# Designing a minibinder for an HxlR-family regulator

A phenylalanine sits in the midst of this binding site, an aromatic ring among arginines and a proline-bearing loop. The target is an HxlR-family DNA-binding transcriptional regulator from Rosenbergiella, possibly one domain of it, and the binder is a 68-residue minibinder that meets it with two helices.

Target sequence: MDIIKSSRYHTYDRAACAVEATLELISGKGKGLILFYLANEPLRFNELEKRFYPISARTLTKQLRELEYFGLILREVSAETPPKVEYSLTMAGRSLKPLIDQLERWGNEHAITLITNARNQERR

Starting binder: GLEEIYEDADRKFEAFEKELEAINEMAKKGGDKKVVEAKYKDLDDRKDRALVNFESKLDEYYEEQAAQ

Predicted complex (target, then binder):
Amino acid sequence: MDIIKSSRYHTYDRAACAVEATLELISGKGKGLILFYLANEPLRFNELEKRFYPISARTLTKQLRELEYFGLILREVSAETPPKVEYSLTMAGRSLKPLIDQLERWGNEHAITLITNARNQERR
Amino acid sequence: GLEEIYEDADRKFEAFEKELEAINEMAKKGGDKKVVEAKYKDLDDRKDRALVNFESKLDEYYEEQAAQ
Repeated sequence: MDIIKSSRYHTYDRAACAVEATLELISGKGKGLILFYLANEPLRFNELEKRFYPISARTLTKQLRELEYFGLILREVSAETPPKVEYSLTMAGRSLKPLIDQLERWGNEHAITLITNARNQERR
Repeated sequence: GLEEIYEDADRKFEAFEKELEAINEMAKKGGDKKVVEAKYKDLDDRKDRALVNFESKLDEYYEEQAAQ
């Protein structure tokens, strides 16, 4: 076995693990979309809920708590009456903005068309 | 337990969604702007209180689990 191939193969495996780790932080159940919206401005829970229709409060809260747990968003509760819960990106969360922007670009250029074509074929 | 906390939140927020739909229909049918706006504000305030209460119950639950 070529030691260079073994070294490249090992590096490839490590790179794949890092990609999977990133996807675990930001994929599924609206996490990527939460980060996308919060990159523009801080938002209240009710504002996020409106943007995500249909999504349950249970699901949205779970996603927000996971993003907060991993340090990607900050949750702040105002002193107002009633108190308002507002979310924003942390420094770590903001560092994902270039990645989110590229995902949006790729989605606009490719993903929407691919999904639409597959769905139209299925309807036939 | 945890599932009961979630079920309570589900019921409350599903009811809030139905209220929102009703207010939206009132606005669409030309309802008084002041009345519609007041209804949105009241709903929004009640959702904020329900959210904070829901999150407090979750925090309490997980604090109890961590203290075992």

All structures and effects described here come from computation, not from experiment. A script chooses the mutations, and each candidate is built on, and compared with, the best design so far. Mutations always refer to the binder.

## The second helix and its neighbors

What does p.Tyr6Arg/p.Lys47Trp/p.Phe54Tyr/p.Glu55Ser do? Binder Tyr6 rests on target Arg58, and Phe54 on target Thr61. Lys47 touches target Asn46 and pairs with Glu49, while Glu55 forms a salt bridge with target Arg75 and a hydrogen bond with Tyr87. The candidate scores far below the starting design and has no reliable pose. An arginine beside target Arg58 and the removal of salt bridges are both plausible causes.

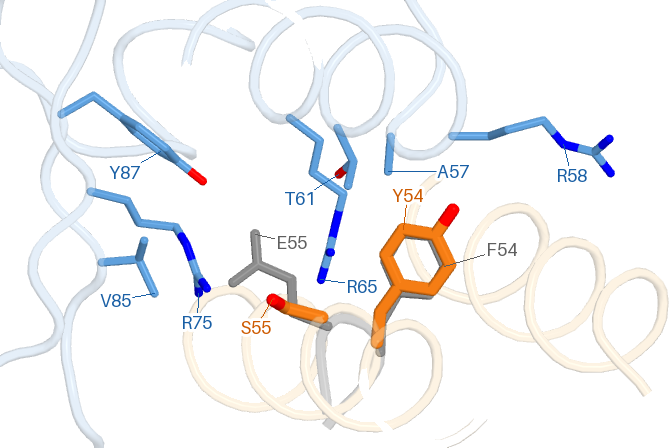
Binder p.Glu55Ser/p.Phe54Tyr is overlaid on the earlier pose near target Thr61, Arg75 and Tyr87, with old side chains gray, new ones orange and target residues blue. In every panel, a dashed line is a polar contact in that particular model; a bond that most other predictions lack is treated as absent in the text.

How does p.Asp45Leu fare, at a position that lies against target Pro82? It is predicted to impair binding. Leucine keeps the proline contact, and binder Glu55 gains a salt bridge with target Arg65, so the contacts leave the decline unexplained.

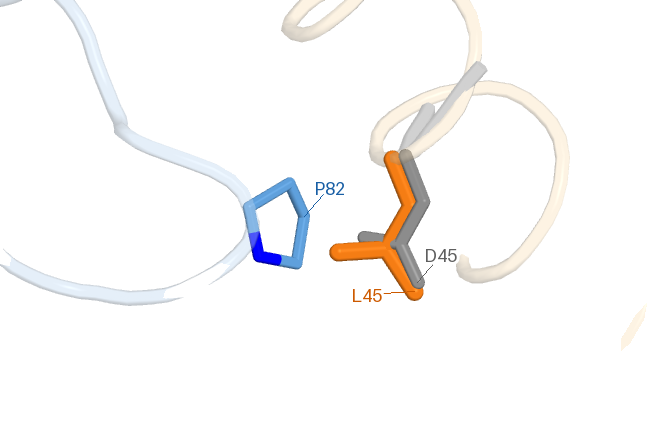
Binder p.Asp45Leu is shown with target Pro82.

What follows from p.Glu55Val/p.Tyr62Glu? Binder Glu55 engages target Arg75 and Tyr87, whereas Tyr62 has no lasting partner. The pair is predicted to improve binding and is carried forward. Val55 gives up the polar bonds but still packs against Arg75, Glu62 pairs with target Arg65, and binder Asp59 now reaches Arg75 too. Binder Lys47 loses its packing on target Asn46. Both arginines thus have acidic partners, which may explain the gain, though neither mutation can be credited alone.

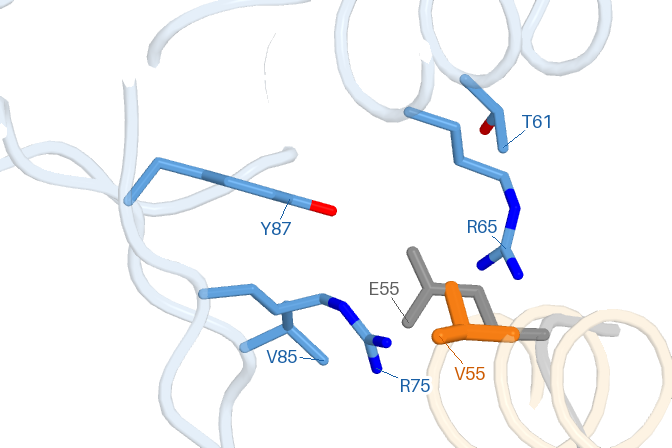
Binder p.Glu55Val is shown among target Arg65, Arg75, Val85 and Tyr87.

## Around the target's Phe45 and proline loop

Does p.Phe13Tyr matter, on the first helix where the binder's ring touches target Ala57? It is predicted to be tolerated, with essentially no change, and is not kept. Tyrosine extends the contact to target Phe45 and Glu49, and binder Lys47 returns to target Asn46, yet these additions bring no evident advantage.

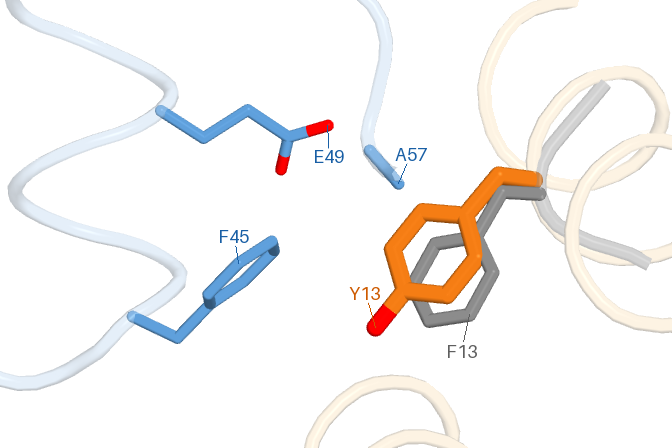
Binder p.Phe13Tyr is shown with target Phe45, Glu49 and Ala57.

What about p.Asp48Ser/p.Arg49Trp/p.Leu51Gln/p.Val52Ala, along the second helix? Binder Asp48 currently bonds to target Asn46 and Lys84, Arg49 lies on target Pro82, Leu51 on target Phe45 and Val85, and Val52 on target Pro83. This candidate scores above the best design so far and replaces it.

Ser48 hydrogen-bonds to target Arg44 and Asn46 and touches Pro82. Trp49 covers both prolines, and Ala52 stays against Pro83. Gln51 preserves leucine's packing while adding a hydrogen bond to target Thr61. Elsewhere, binder Phe13, Glu17 and Lys47 pick up target Phe45, Tyr53 and Asn46, respectively. Aromatic rings stack well on proline, so tryptophan may contribute alongside the new hydrogen bonds, but the gain belongs to the set.

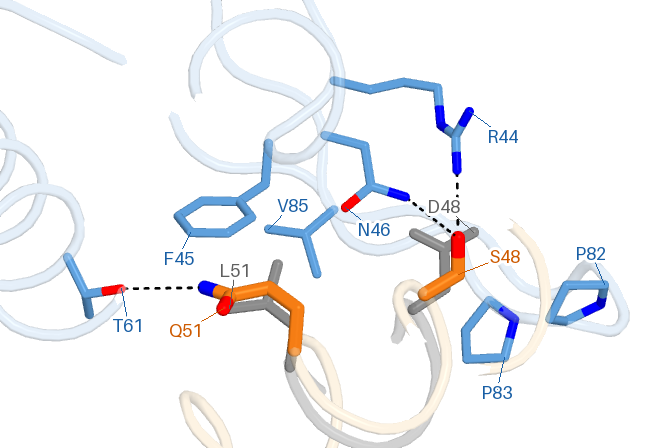
Binder p.Asp48Ser/p.Leu51Gln is shown with target Arg44, Phe45, Asn46, Thr61 and Val85.

## The charged flanks

How does the interface respond to p.Glu3Arg/p.Tyr6Val/p.Gln51Met/p.Asp59Ala? Binder Glu3 pairs with target Arg58, Tyr6 lies along target Arg58 and Lys62, Gln51 meets target Phe45, Val85 and Thr61, and Asp59 bridges target Arg65 and Arg75. The combination is predicted to be severely damaging, and no dependable complex emerges. Reversing one acid and removing another probably undermines charge pairing with this basic surface.

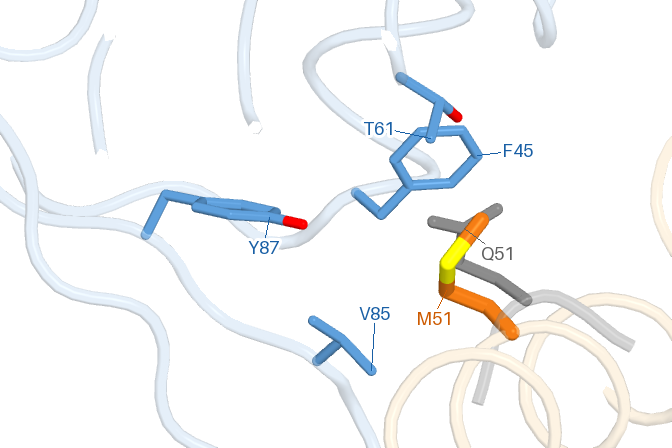
Binder p.Gln51Met is shown with target Phe45, Thr61, Val85 and Tyr87.

Where does p.Glu3Trp/p.Lys47His/p.Ala52Met/p.Leu58Lys lead? Binder Glu3 and Lys47 form salt bridges with target Arg58 and Glu49, while Ala52 and Leu58 pack against target Pro83 and Arg65. It scores far below the best design so far, and its placement on the target is uncertain. Lost charge pairs could be responsible, as could a lysine next to Arg65.

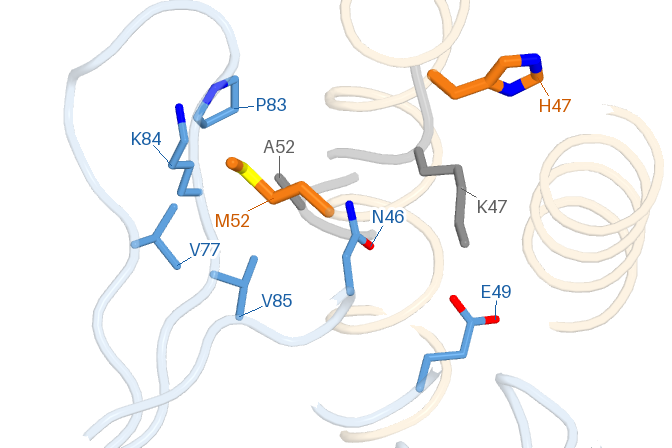
Binder p.Lys47His/p.Ala52Met is overlaid on the earlier pose near target Asn46, Glu49, Pro83 and Val85.

What is the effect of p.Glu63Ala, where the binder makes no steady contact with the target? Predicted binding is about the same, and the mutation is not adopted. Alanine finds no partner either, which fits a position outside the interface.

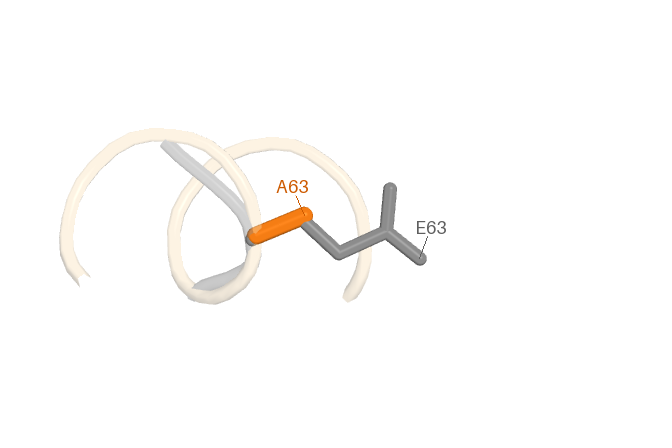
Binder p.Glu63Ala is shown with no target residue close enough to draw.

## Where both helices meet the target

What comes of p.Tyr6Met/p.Glu21Ile/p.Asp45Glu/p.Lys47Leu? Binder Tyr6 packs against target Arg58 and Lys62, Glu21 grazes target Tyr53, Asp45 touches target Pro82, and Lys47 meets target Asn46 and Glu49. Together the mutations are predicted to impair binding sharply, leaving no trustworthy pose. Leucine cannot pair with Glu49 and methionine offers the basic side chains no aromatic face, so either loss may matter.

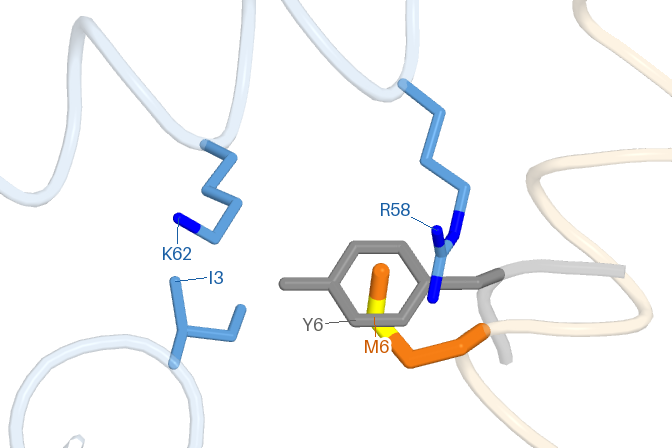
Binder p.Tyr6Met is shown with target Ile3, Arg58 and Lys62.

How is p.Phe13Trp/p.Ser48Leu received? Binder Phe13 contacts target Phe45 and Ala57, and Ser48 bonds to target Arg44 and Asn46 beside Pro82. The candidate scores far below the best design so far. Trp13 hydrogen-bonds to target Glu49 but leaves Phe45, and Leu48 packs on Asn46 and Pro82 without serine's bonds. Binder Asp44 trades its links to Arg44 and Asn46 for target Lys50, and binder Glu17 comes close to the like-charged Glu49. The added bulk seems to disturb the polar network.

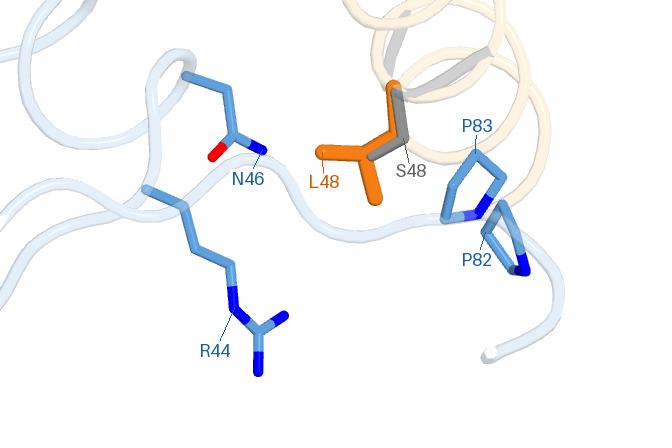
Binder p.Ser48Leu is shown with target Arg44, Asn46, Pro82 and Pro83.

What happens with p.Glu21Tyr/p.Lys47Arg/p.Ala52Met/p.Glu62Gln? Binder Glu21 only brushes target Tyr53, Lys47 meets target Asn46 and Glu49, Ala52 touches target Pro83, and Glu62 pairs with target Arg65. The set is predicted to be highly damaging. Tyr21 finds no steady partner, Arg47 keeps the Glu49 bridge, Met52 spreads over target Val77, Pro83 and Val85, and Gln62 holds Arg65 by a hydrogen bond alone. Binder Phe13, Glu17 and Gln51 lose their links to target Phe45, Tyr53 and Thr61. Methionine may wedge the helix aside, and neutralizing Glu62 may add to the cost.

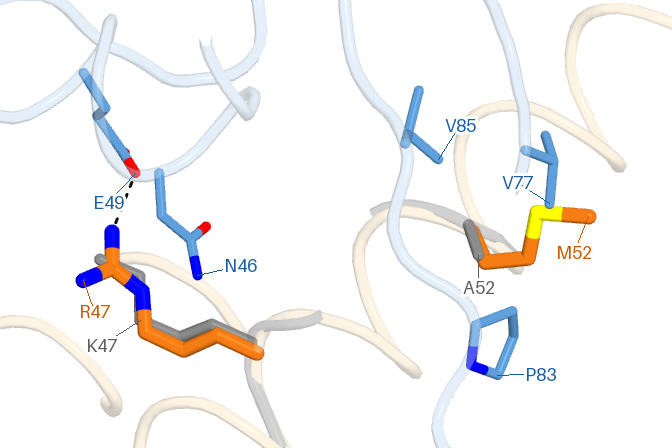
Binder p.Ala52Met/p.Lys47Arg is shown with target Glu49, Val77, Pro83 and Val85.

## The target's Arg65, Ala57 and Arg58

What does p.Leu58Lys/p.Glu62Tyr do at target Arg65, which binder Leu58 packs against and Glu62 pairs with? It is predicted to impair binding greatly, and the complex cannot be modelled with confidence. Adding a positive charge while removing a negative one probably makes this end of the helix a poor neighbor for arginine.

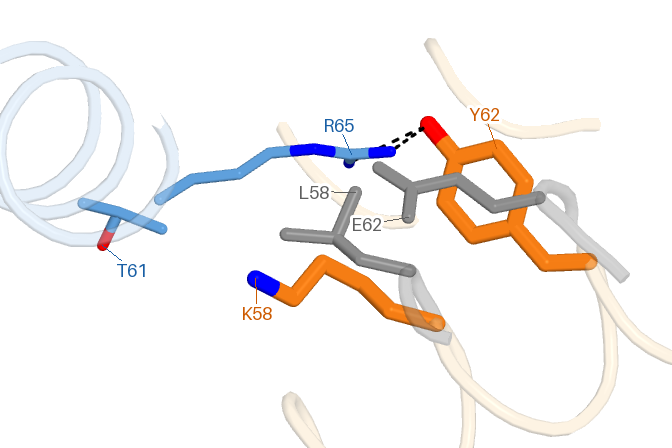
Binder p.Leu58Lys/p.Glu62Tyr is shown with target Thr61 and Arg65.

How does p.Phe13Tyr fare in the current design, where the binder's ring touches target Phe45 as well as Ala57? Here it is predicted to be advantageous and is carried forward. Tyrosine again contacts target Phe45, Glu49 and Ala57, while binder Lys47 loses its packing on target Asn46. Tyrosine's contacts match those of the earlier, neutral attempt, so they do not explain the difference. Its value may depend on the intervening mutations at positions 48 to 52.

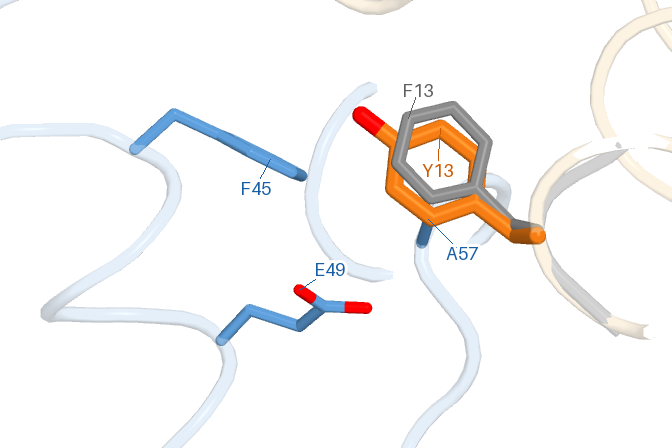
Binder p.Phe13Tyr is shown beside target Phe45, Glu49 and Ala57.

What results from p.Leu2Arg/p.Glu7Arg/p.Glu17Ile/p.Leu58Gly? Binder Leu2 has no regular partner, Glu7 and Glu17 lightly touch target Arg58 and Tyr53, and Leu58 rests on target Arg65. The candidate scores far below the best design so far and yields no reliable pose. Extra positive charge may repel Arg58, while glycine removes a packing side chain and tends to destabilize helices.

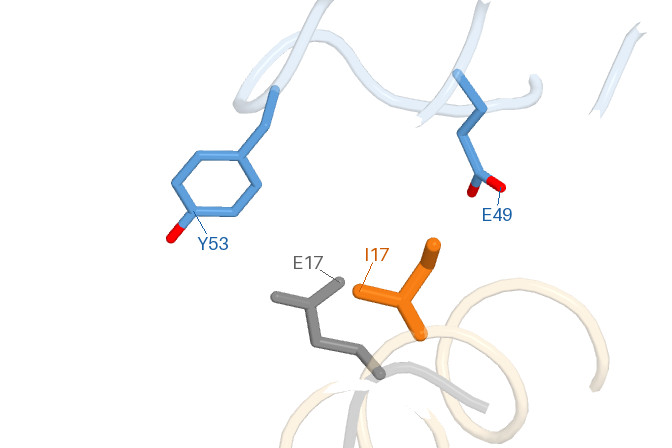
Binder p.Glu17Ile is overlaid on the earlier pose near target Glu49 and Tyr53.

And p.Asp10Leu/p.Glu17Gln/p.Ala52Gly/p.Asp59Gly? Binder Asp10 pairs with target Arg58, Glu17 skims target Tyr53, Ala52 touches target Pro83, and Asp59 bridges target Arg65 and Arg75. These mutations are predicted to be very damaging, with the binding arrangement left unresolved. The likely reasons are that the arginines lose acidic partners and that the second helix acquires two flexible glycines.

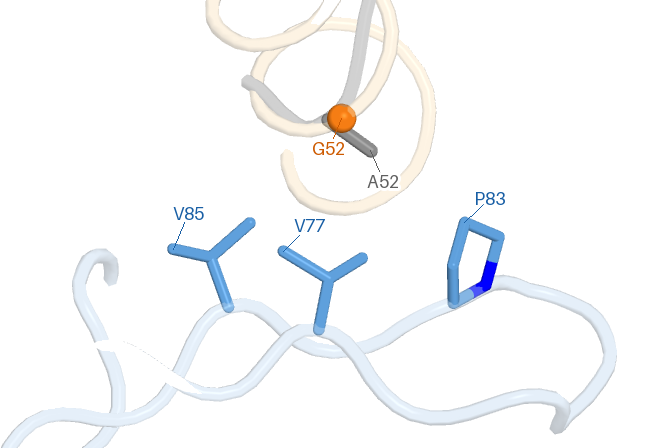
Binder p.Ala52Gly is overlaid on the earlier pose near target Val77, Pro83 and Val85.

## Around the target's Thr61 and Arg75

What changes with p.Tyr6Phe/p.Phe54Met? Binder Tyr6 lies along target Arg58 and Lys62, and Phe54 against target Thr61. The pair scores below the best design so far. Phe6 retains tyrosine's contacts, but Met54 scarcely reaches Thr61. Binder Gln51 loses its hydrogen bond to that threonine, and binder Asp44 and Ser48 each lose one to target Asn46, although Lys47 packs there again. The ring at 54 may help seat the helix, but an effect of the missing hydroxyl at 6 cannot be excluded.

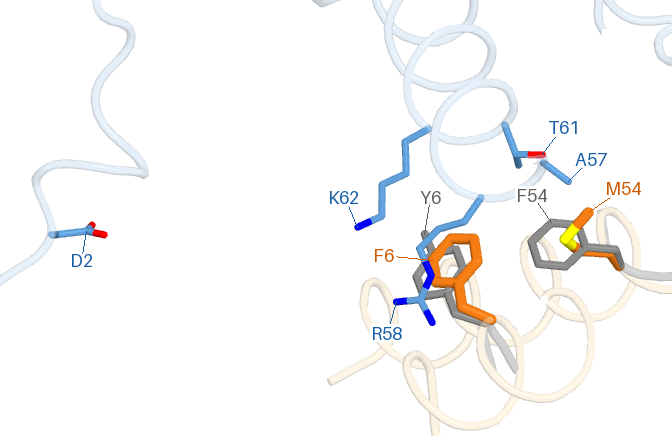
Binder p.Tyr6Phe/p.Phe54Met is shown with target Ala57, Arg58, Thr61 and Lys62.

What is the effect of p.Val55Ala, where the binder packs against target Arg75? This single mutation is predicted to impair binding severely. Alanine makes only glancing contact with target Arg65 and Arg75. Binder Gln51 loses its hydrogen bond to target Thr61, and binder Asp44 its backbone bond to target Asn46, while Lys47 regains packing there. Valine's bulk appears to support the fit well beyond its own position.

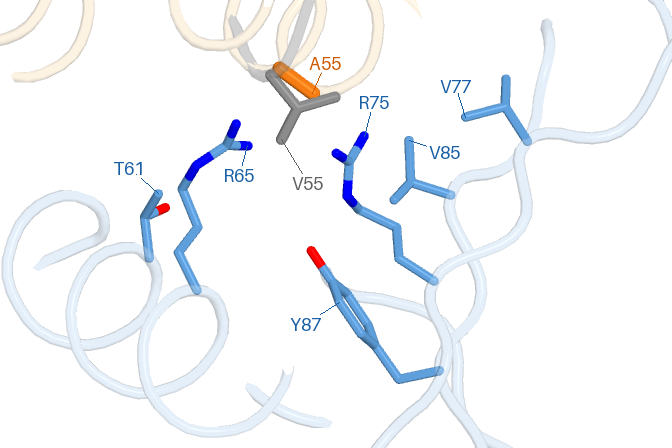
Binder p.Val55Ala is shown among target Thr61, Arg65, Arg75 and Tyr87.

How does p.Gln51Met fare on its own? Binder Gln51 packs against target Phe45 and Val85 and hydrogen-bonds to Thr61. The candidate scores below the best design so far. Methionine keeps the packing, and binder Asp10 adds packing on target Arg58, but the bond to Thr61 is gone. That points to glutamine's amide as a useful feature here.

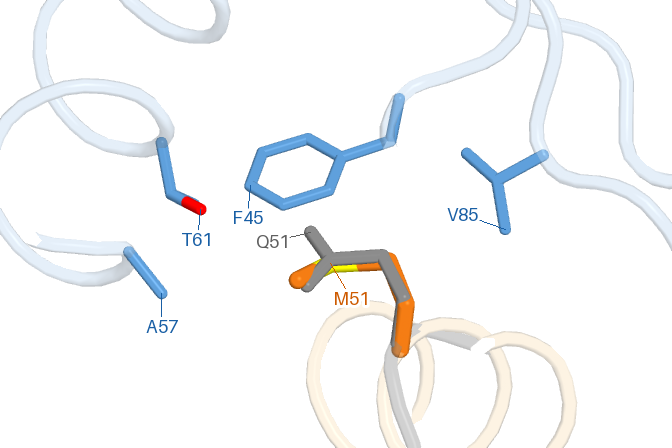
Binder p.Gln51Met is shown with target Phe45, Ala57, Thr61 and Val85.

## What this target wants from a binder

The best design overall carries p.Phe13Tyr/p.Asp48Ser/p.Arg49Trp/p.Leu51Gln/p.Val52Ala/p.Glu55Val/p.Tyr62Glu. It scores far above the starting design, and its interface is predicted with confidence.

Final binder: GLEEIYEDADRKYEAFEKELEAINEMAKKGGDKKVVEAKYKDLDDRKSWAQANFVSKLDEYEEEQAAQ

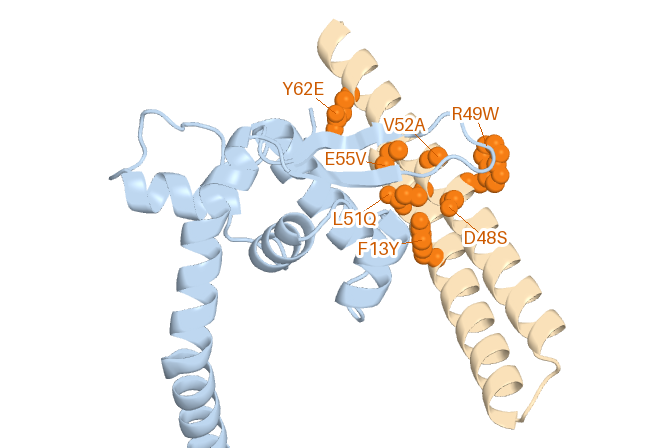
The final complex shows the target in pale blue and the binder in pale orange, with side chains that differ from the start as orange spheres.

The predictions favor acids facing the target's arginines: binder Glu3 and Asp10 at Arg58, Asp44 at Arg44, Asp59 at Arg65 and Arg75, and Glu62 at Arg65. Binder Lys47 supplies the opposite charge for target Glu49. Packing accompanies these pairs, with binder Tyr6 against target Arg58, Leu58 against Arg65 and Val55 against Arg75.

In the middle of the site, they favor binder Tyr13 beside target Phe45, Phe54 on target Thr61, and Gln51, which both packs and hydrogen-bonds. Near the target's proline loop, the preferred combination is a small polar Ser48, a broad aromatic Trp49 and a small Ala52. Single mutations directly support Val55 over alanine, Gln51 over methionine, Asp45 over leucine in the starting design, and Tyr13 over phenylalanine in the later setting. The other preferences are inferred from contacts and grouped mutations.

The predictions argue against shrinking position 55 and, less directly, against placing positive charge near the target's arginines, removing their acidic partners, crowding positions 48 and 52, or putting glycine into the second helix.